Student: The target is a type II toxin-antitoxin system RelE/ParE family toxin: MSQIRYNNTTNWKIIYFSESVQQEILVMPAGFLARYLRYSDRMEVFGPDLGMPHTRAMGEGLFELRLKATEGIARVFYCTVDGKKIVVLHQFIKKTGKTPSREFETARRRMREVKKNANTQRT

The starting nanobody, numbered sequentially, is: QVQLQESGGGLVQPGGSLRLSCIASGRVSSIDLQGWFRQVPGKERTFVSGILLGTGTKYYVNSVKGRFTISRDRAKNTVYLQMNSLKPEDTAVYYCAAFDDDGDFDYWGQGTQVTVSS

Backbone model:
């Protein structure tokens, strides 16, 4: 049975682009996973923008969660849609100092798909 | 300080069930996330299931979804992992883990062996 949340304001809800995206996050090394789960819990209360150094707004509703642990550096991309929903789009473990353009493009493509679906449901 | 004590491991045949328990003691009010990891010799610990203590949100790796259920008895400071339909691939040392809400500390139990063998 799910526990009822207490909140004086409406909570944000975290959902995933796909089950595959959620599972890829859950198999990250423990240090990344623990930080992800904690920050996602804070985002449910405080919203998508926790501020630097933890999150970075990328424009057009795209956000980057920054995970630093002894295992290295990982990034999680997410966006917002109407109704206080945060959609987790993509993750990767950083092997260089630069985010490869393909990781960005994957996140942006999925964001467009998610926002197109949300607009269709409004009509 | 937080101390974790696992119990409930053992030997079971394929298709069987076990229930793992993790009792937390010490300064438990600062813990906001608990979970279970497992380790096969020669490999790193991997996530199995977790629960956010504030919201009750539960997480499972795909290989255990539908077979394992995590739960919590808040009054007893105990987190459970009900493991059903066990497979030989579930054989591992299972570790309870807890994470402080400050984000800087993690706590681990000493582990409990689960062996699934015909």

Tutor: All structures and binding effects here are computed, not measured.

Student: The first trial makes L52I, T55Y and T57D in the binder's CDR2. Is this variant worse at binding than the start?

Tutor: Yes, it's predicted to be far worse. L52 lay against target L37 and D41, and T55 grazed D41; now no reliable pose emerges. An aspartate near D41 could be repelled, but no substitution is isolated. The start remains the incumbent.

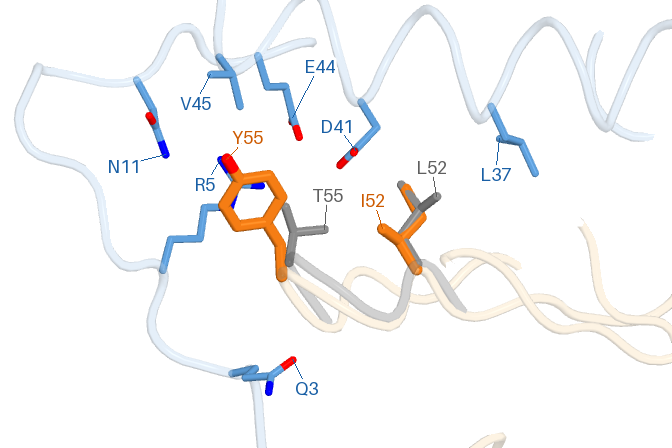
T55Y and L52I laid onto the earlier pose near target L37, D41 and E44, with old side chains gray, new ones orange and target residues blue. Dashes in these pictures mark polar contacts in a single prediction; the text follows the consensus of the predictions, so the two can differ.

Student: Predict the consequence of T55M with Y59M, both in CDR2.

Tutor: Probably much weaker engagement. The Y59 ring rested on target L37, and the variant has no convincing pose. Flexible methionine may replace that flat surface poorly, though T55M could also be responsible.

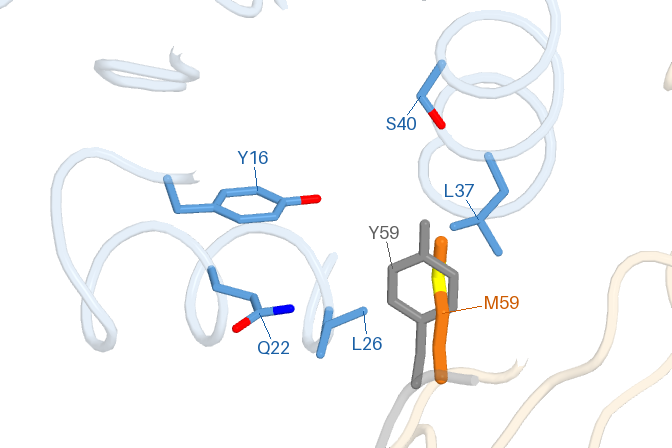
Y59M with target L26, L37 and S40.

Student: Before I order L53V with T55S, do they hurt binding?

Tutor: No, they're predicted to be essentially neutral, so neither is kept. CDR2 position 53 makes no lasting contact either way, and serine grazes target D41 as threonine did.

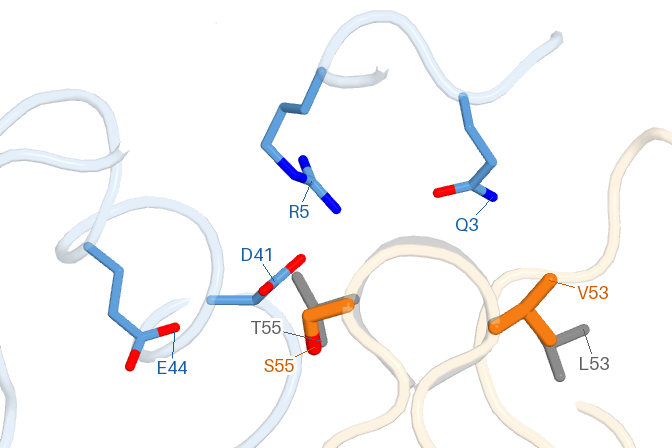
T55S and L53V with target R5, D41 and E44.

Student: Does Y59L, with F99Y in CDR3, help or hurt?

Tutor: Neither, by prediction. Position 59 trades target L37 for L26. Y99 keeps phenylalanine's contact with target A34, adds packing on R38 and hydrogen-bonds to its backbone. Binder D104 gains a salt bridge to target R35, but D100 loses its bond to R38. Gains and losses may cancel, and the incumbent stays.

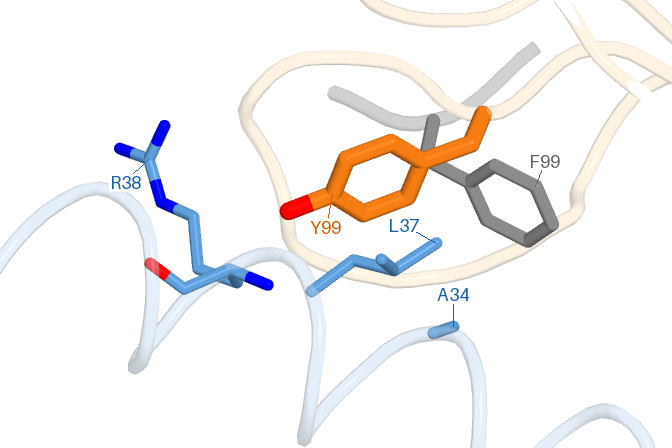
F99Y with target A34, L37 and R38.

Student: Which direction does affinity move with G56N and Y59L?

Tutor: Downward, the prediction says, with no dependable pose. G56 had no stable contact, while Y59 touched target L37. Since Y59L was tolerated alongside F99Y, either that partner compensated or CDR2 needs glycine's flexibility here.

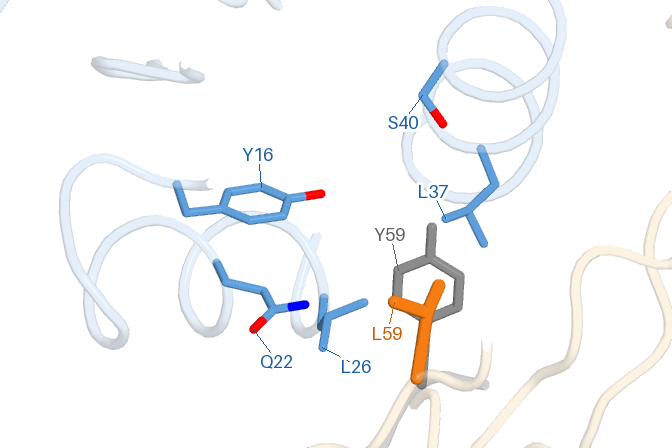
Y59L with target Q22, L26 and L37.

Student: Tag the G54S, Y59N variant: better, worse or tie.

Tutor: Worse, as computed, and its placement is uncertain. G54 held no steady contact. Small, polar asparagine seems a poor substitute for a ring against target L37, although losing a CDR2 glycine may matter too.

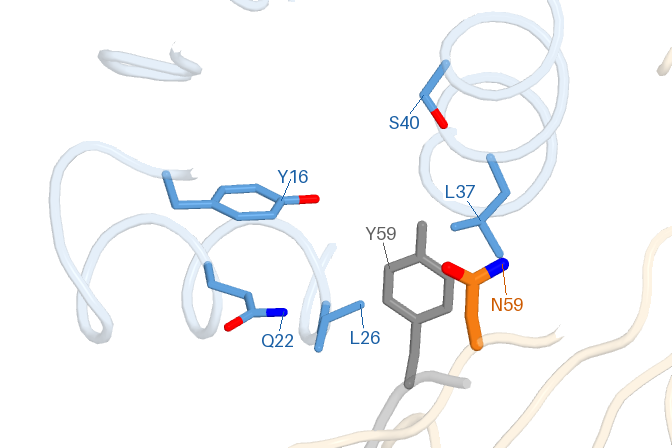
Y59N with target L26, L37 and S40.

Student: Is the variant with L33N in CDR1 and T57V in CDR2 worse than the incumbent?

Tutor: Yes, predicted far worse, without a trustworthy pose. Binder L33 covered A34 and L37 on a target helix, while T57 had no regular partner. A polar amide on that hydrophobic patch is a plausible cause.

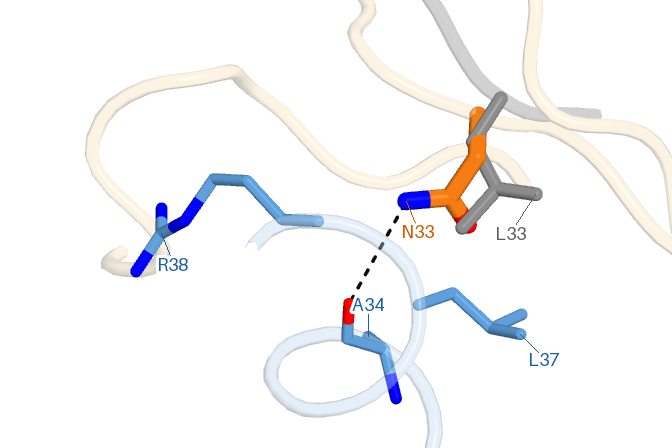
L33N with target A34, L37 and R38.

Student: Predict the consequence of L33Y with F99L.

Tutor: Probably much weaker engagement; the model cannot place the binder confidently. Both original side chains met target A34, whose tiny methyl group allows close approach. Swapping which position carries the ring may spoil that fit.

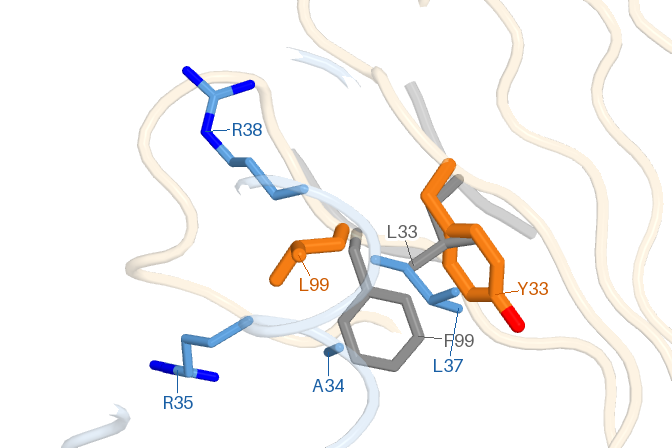
F99L and L33Y with target A34, L37 and R38.

Student: Would D32E in CDR1 with G54E in CDR2 hurt binding?

Tutor: Yes, predicted binding suffers badly, and no clear pose remains. D32 formed a salt bridge with target R38. Glutamate keeps the charge but may reach too far, or the new acid at 54 may disturb its loop.

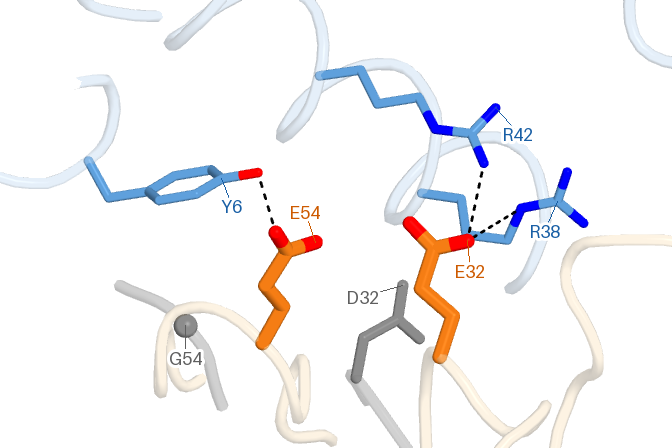
D32E and G54E with target Y6, R38 and R42.

Student: Does L52M, with D101P in CDR3, help or hurt?

Tutor: It helps greatly in the prediction, making this the new incumbent. M52 keeps leucine's contacts with target L37 and D41 and also reaches R38. P101 only brushes R38, much as aspartate did, and framework N62 loses some contact with target Q23. Methionine's reach and proline's stiffness could both contribute.

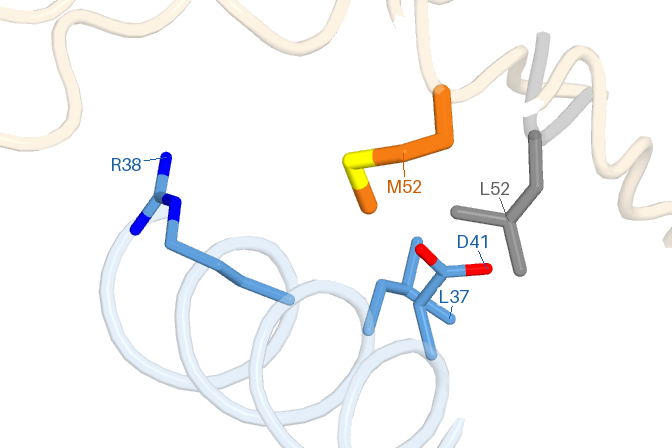
L52M with target L37, R38 and D41.

Student: Which way does affinity move with L33I, F99H and P101I?

Tutor: Sharply downward, as modelled. The pose shifts: I33 keeps target L37 but loses A34, and H99 keeps A34 but loses the A30 contact that F99 has in the incumbent. I101 gains a backbone hydrogen bond with R38, which apparently cannot offset the thinner hydrophobic packing.

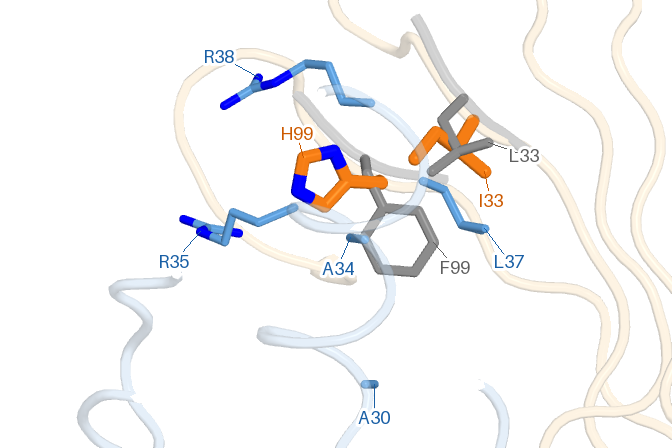
F99H and L33I with target A30, A34 and L37.

Student: Tag L33I with F99Y: better, worse or tie.

Tutor: Worse, by prediction. Again the binder shifts, position 33 leaves target A34 and position 99 leaves A30. Binder D32 also loses its salt bridge to R38, and M52 its packing there. Both substitutions stay behind, though the combination may be the problem.

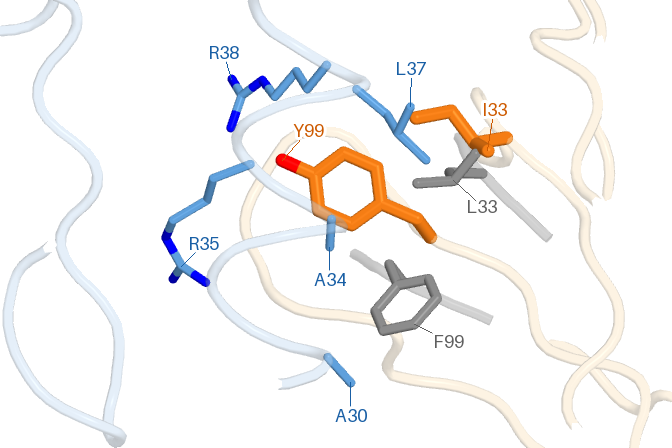
F99Y and L33I with target A30, A34 and R38.

Student: Is Y59F with P101Y worse than the incumbent?

Tutor: No, they're predicted to be comparable, so the incumbent stands. F59 sits on target L37 as tyrosine did, suggesting the hydroxyl is dispensable. Y101 only skims target R38 and R42.

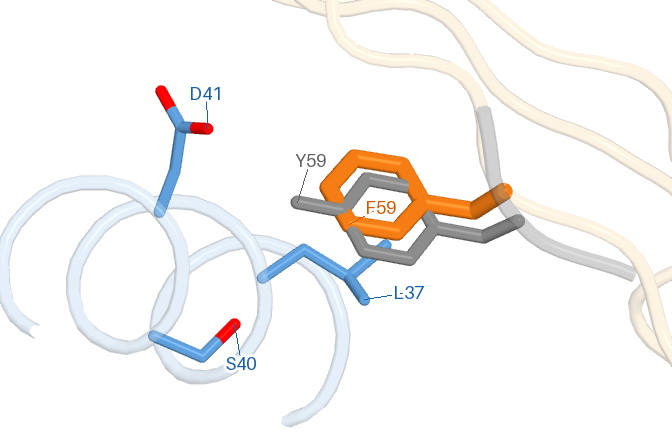
Y59F with target L37, S40 and D41.

Student: Predict the consequence of T57V with F99W.

Tutor: Probably weaker engagement. In the incumbent, T57 hydrogen-bonds to target D41; valine has a similar shape but no hydroxyl, and merely touches it. W99 keeps target A34 but loses A30. Either loss could matter.

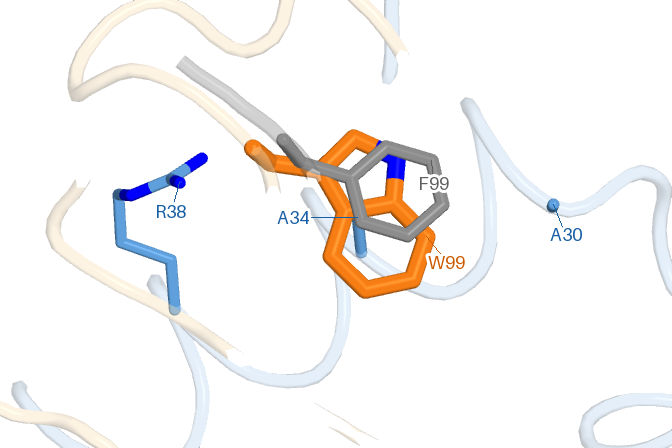
F99W with target A30, A34 and R38.

Student: Would T55S with Y59W hurt binding?

Tutor: No, the pair is predicted to help, and becomes the incumbent. S55 preserves the hydrogen bond that T55 now makes to target D41. The broader W59 ring extends from L37 to D41, and binder D104 picks up target T70. T55S was neutral in an earlier pairing, which hints at tryptophan without isolating it.

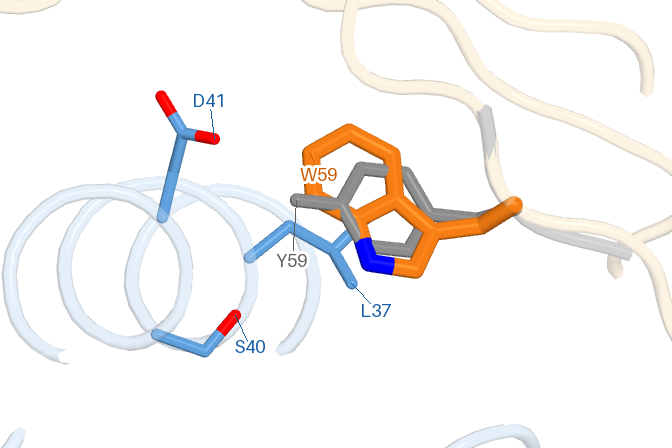
Y59W with target L37, S40 and D41.

Student: Do L33I, T57N and, in CDR3, D106W help or hurt?

Tutor: They help, as computed, and all three carry forward. Where D106 hardly reached target A30 and G31, W106 covers A30 and A34 and hydrogen-bonds to the A30 backbone. The N57 amide keeps the bond to D41 and adds E44. I33 holds A34 and L37 and adds R38. F99 loses A30 again, but W106 may compensate, which could explain why L33I succeeds in this company.

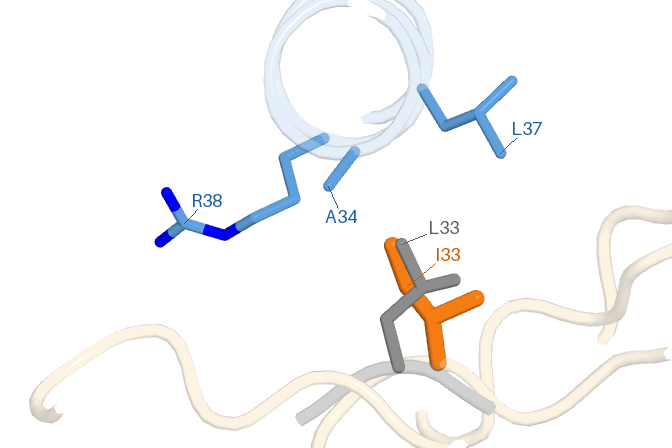
L33I with target A34, L37 and R38.

Student: Which direction does affinity move with W59Y and, in CDR3, F105K?

Tutor: Upward in the prediction, so both are kept. Tyrosine lies on target L26 and L37, as tryptophan does in the incumbent, and neither residue at 105 makes a stable contact. Binder R74 comes close to target R5, a like charge. These contacts don't explain the gain.

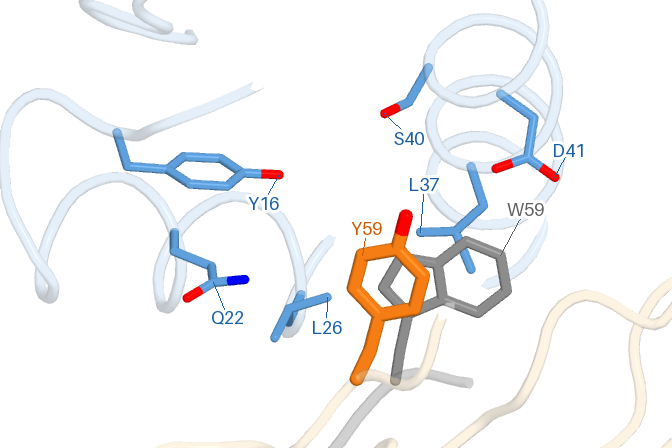
W59Y with target L26, L37 and D41.

Student: Which design is best overall?

Tutor: That last variant, with a confidently modelled interface and predicted binding far better than the start. It carries L33I, L52M, T55S, T57N, D101P, F105K and D106W, with tyrosine restored at 59: QVQLQESGGGLVQPGGSLRLSCIASGRVSSIDIQGWFRQVPGKERTFVSGIMLGSGNKYYVNSVKGRFTISRDRAKNTVYLQMNSLKPEDTAVYYCAAFDPDGDKWYWGQGTQVTVSS

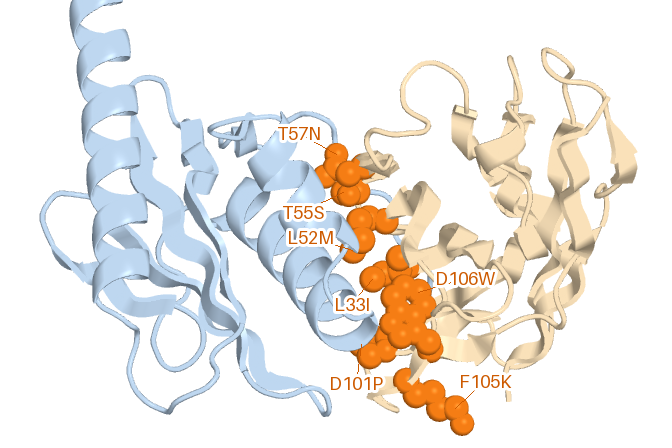
The final complex, target pale blue and binder pale orange, with side chains that differ from the start as orange spheres.

Student: What does this target want from a binder?

Tutor: The predictions favor hydrophobic cover over its helical L26, A30, L33, A34 and L37. On the binder, that means leucine or, in the right setting, isoleucine at 33, methionine at 52, an aromatic ring at 59, phenylalanine at 99 and tryptophan at 106, supported by framework F37 and F47.

Around that patch, they favor acidic binder D32 and D104 facing target R38 and R35, and hydrogen-bond donors at binder 55 and 57 facing target D41 and E44. Framework N62 and K65 bond to target Q23 and Q22.

They disfavor variants with asparagine or tyrosine at binder 33, bulk at 55, acid or valine at 57, replaced CDR2 glycines, or a shift that breaks the D32 salt bridge. Because the substitutions always come in groups, these preferences are inferences from combinations.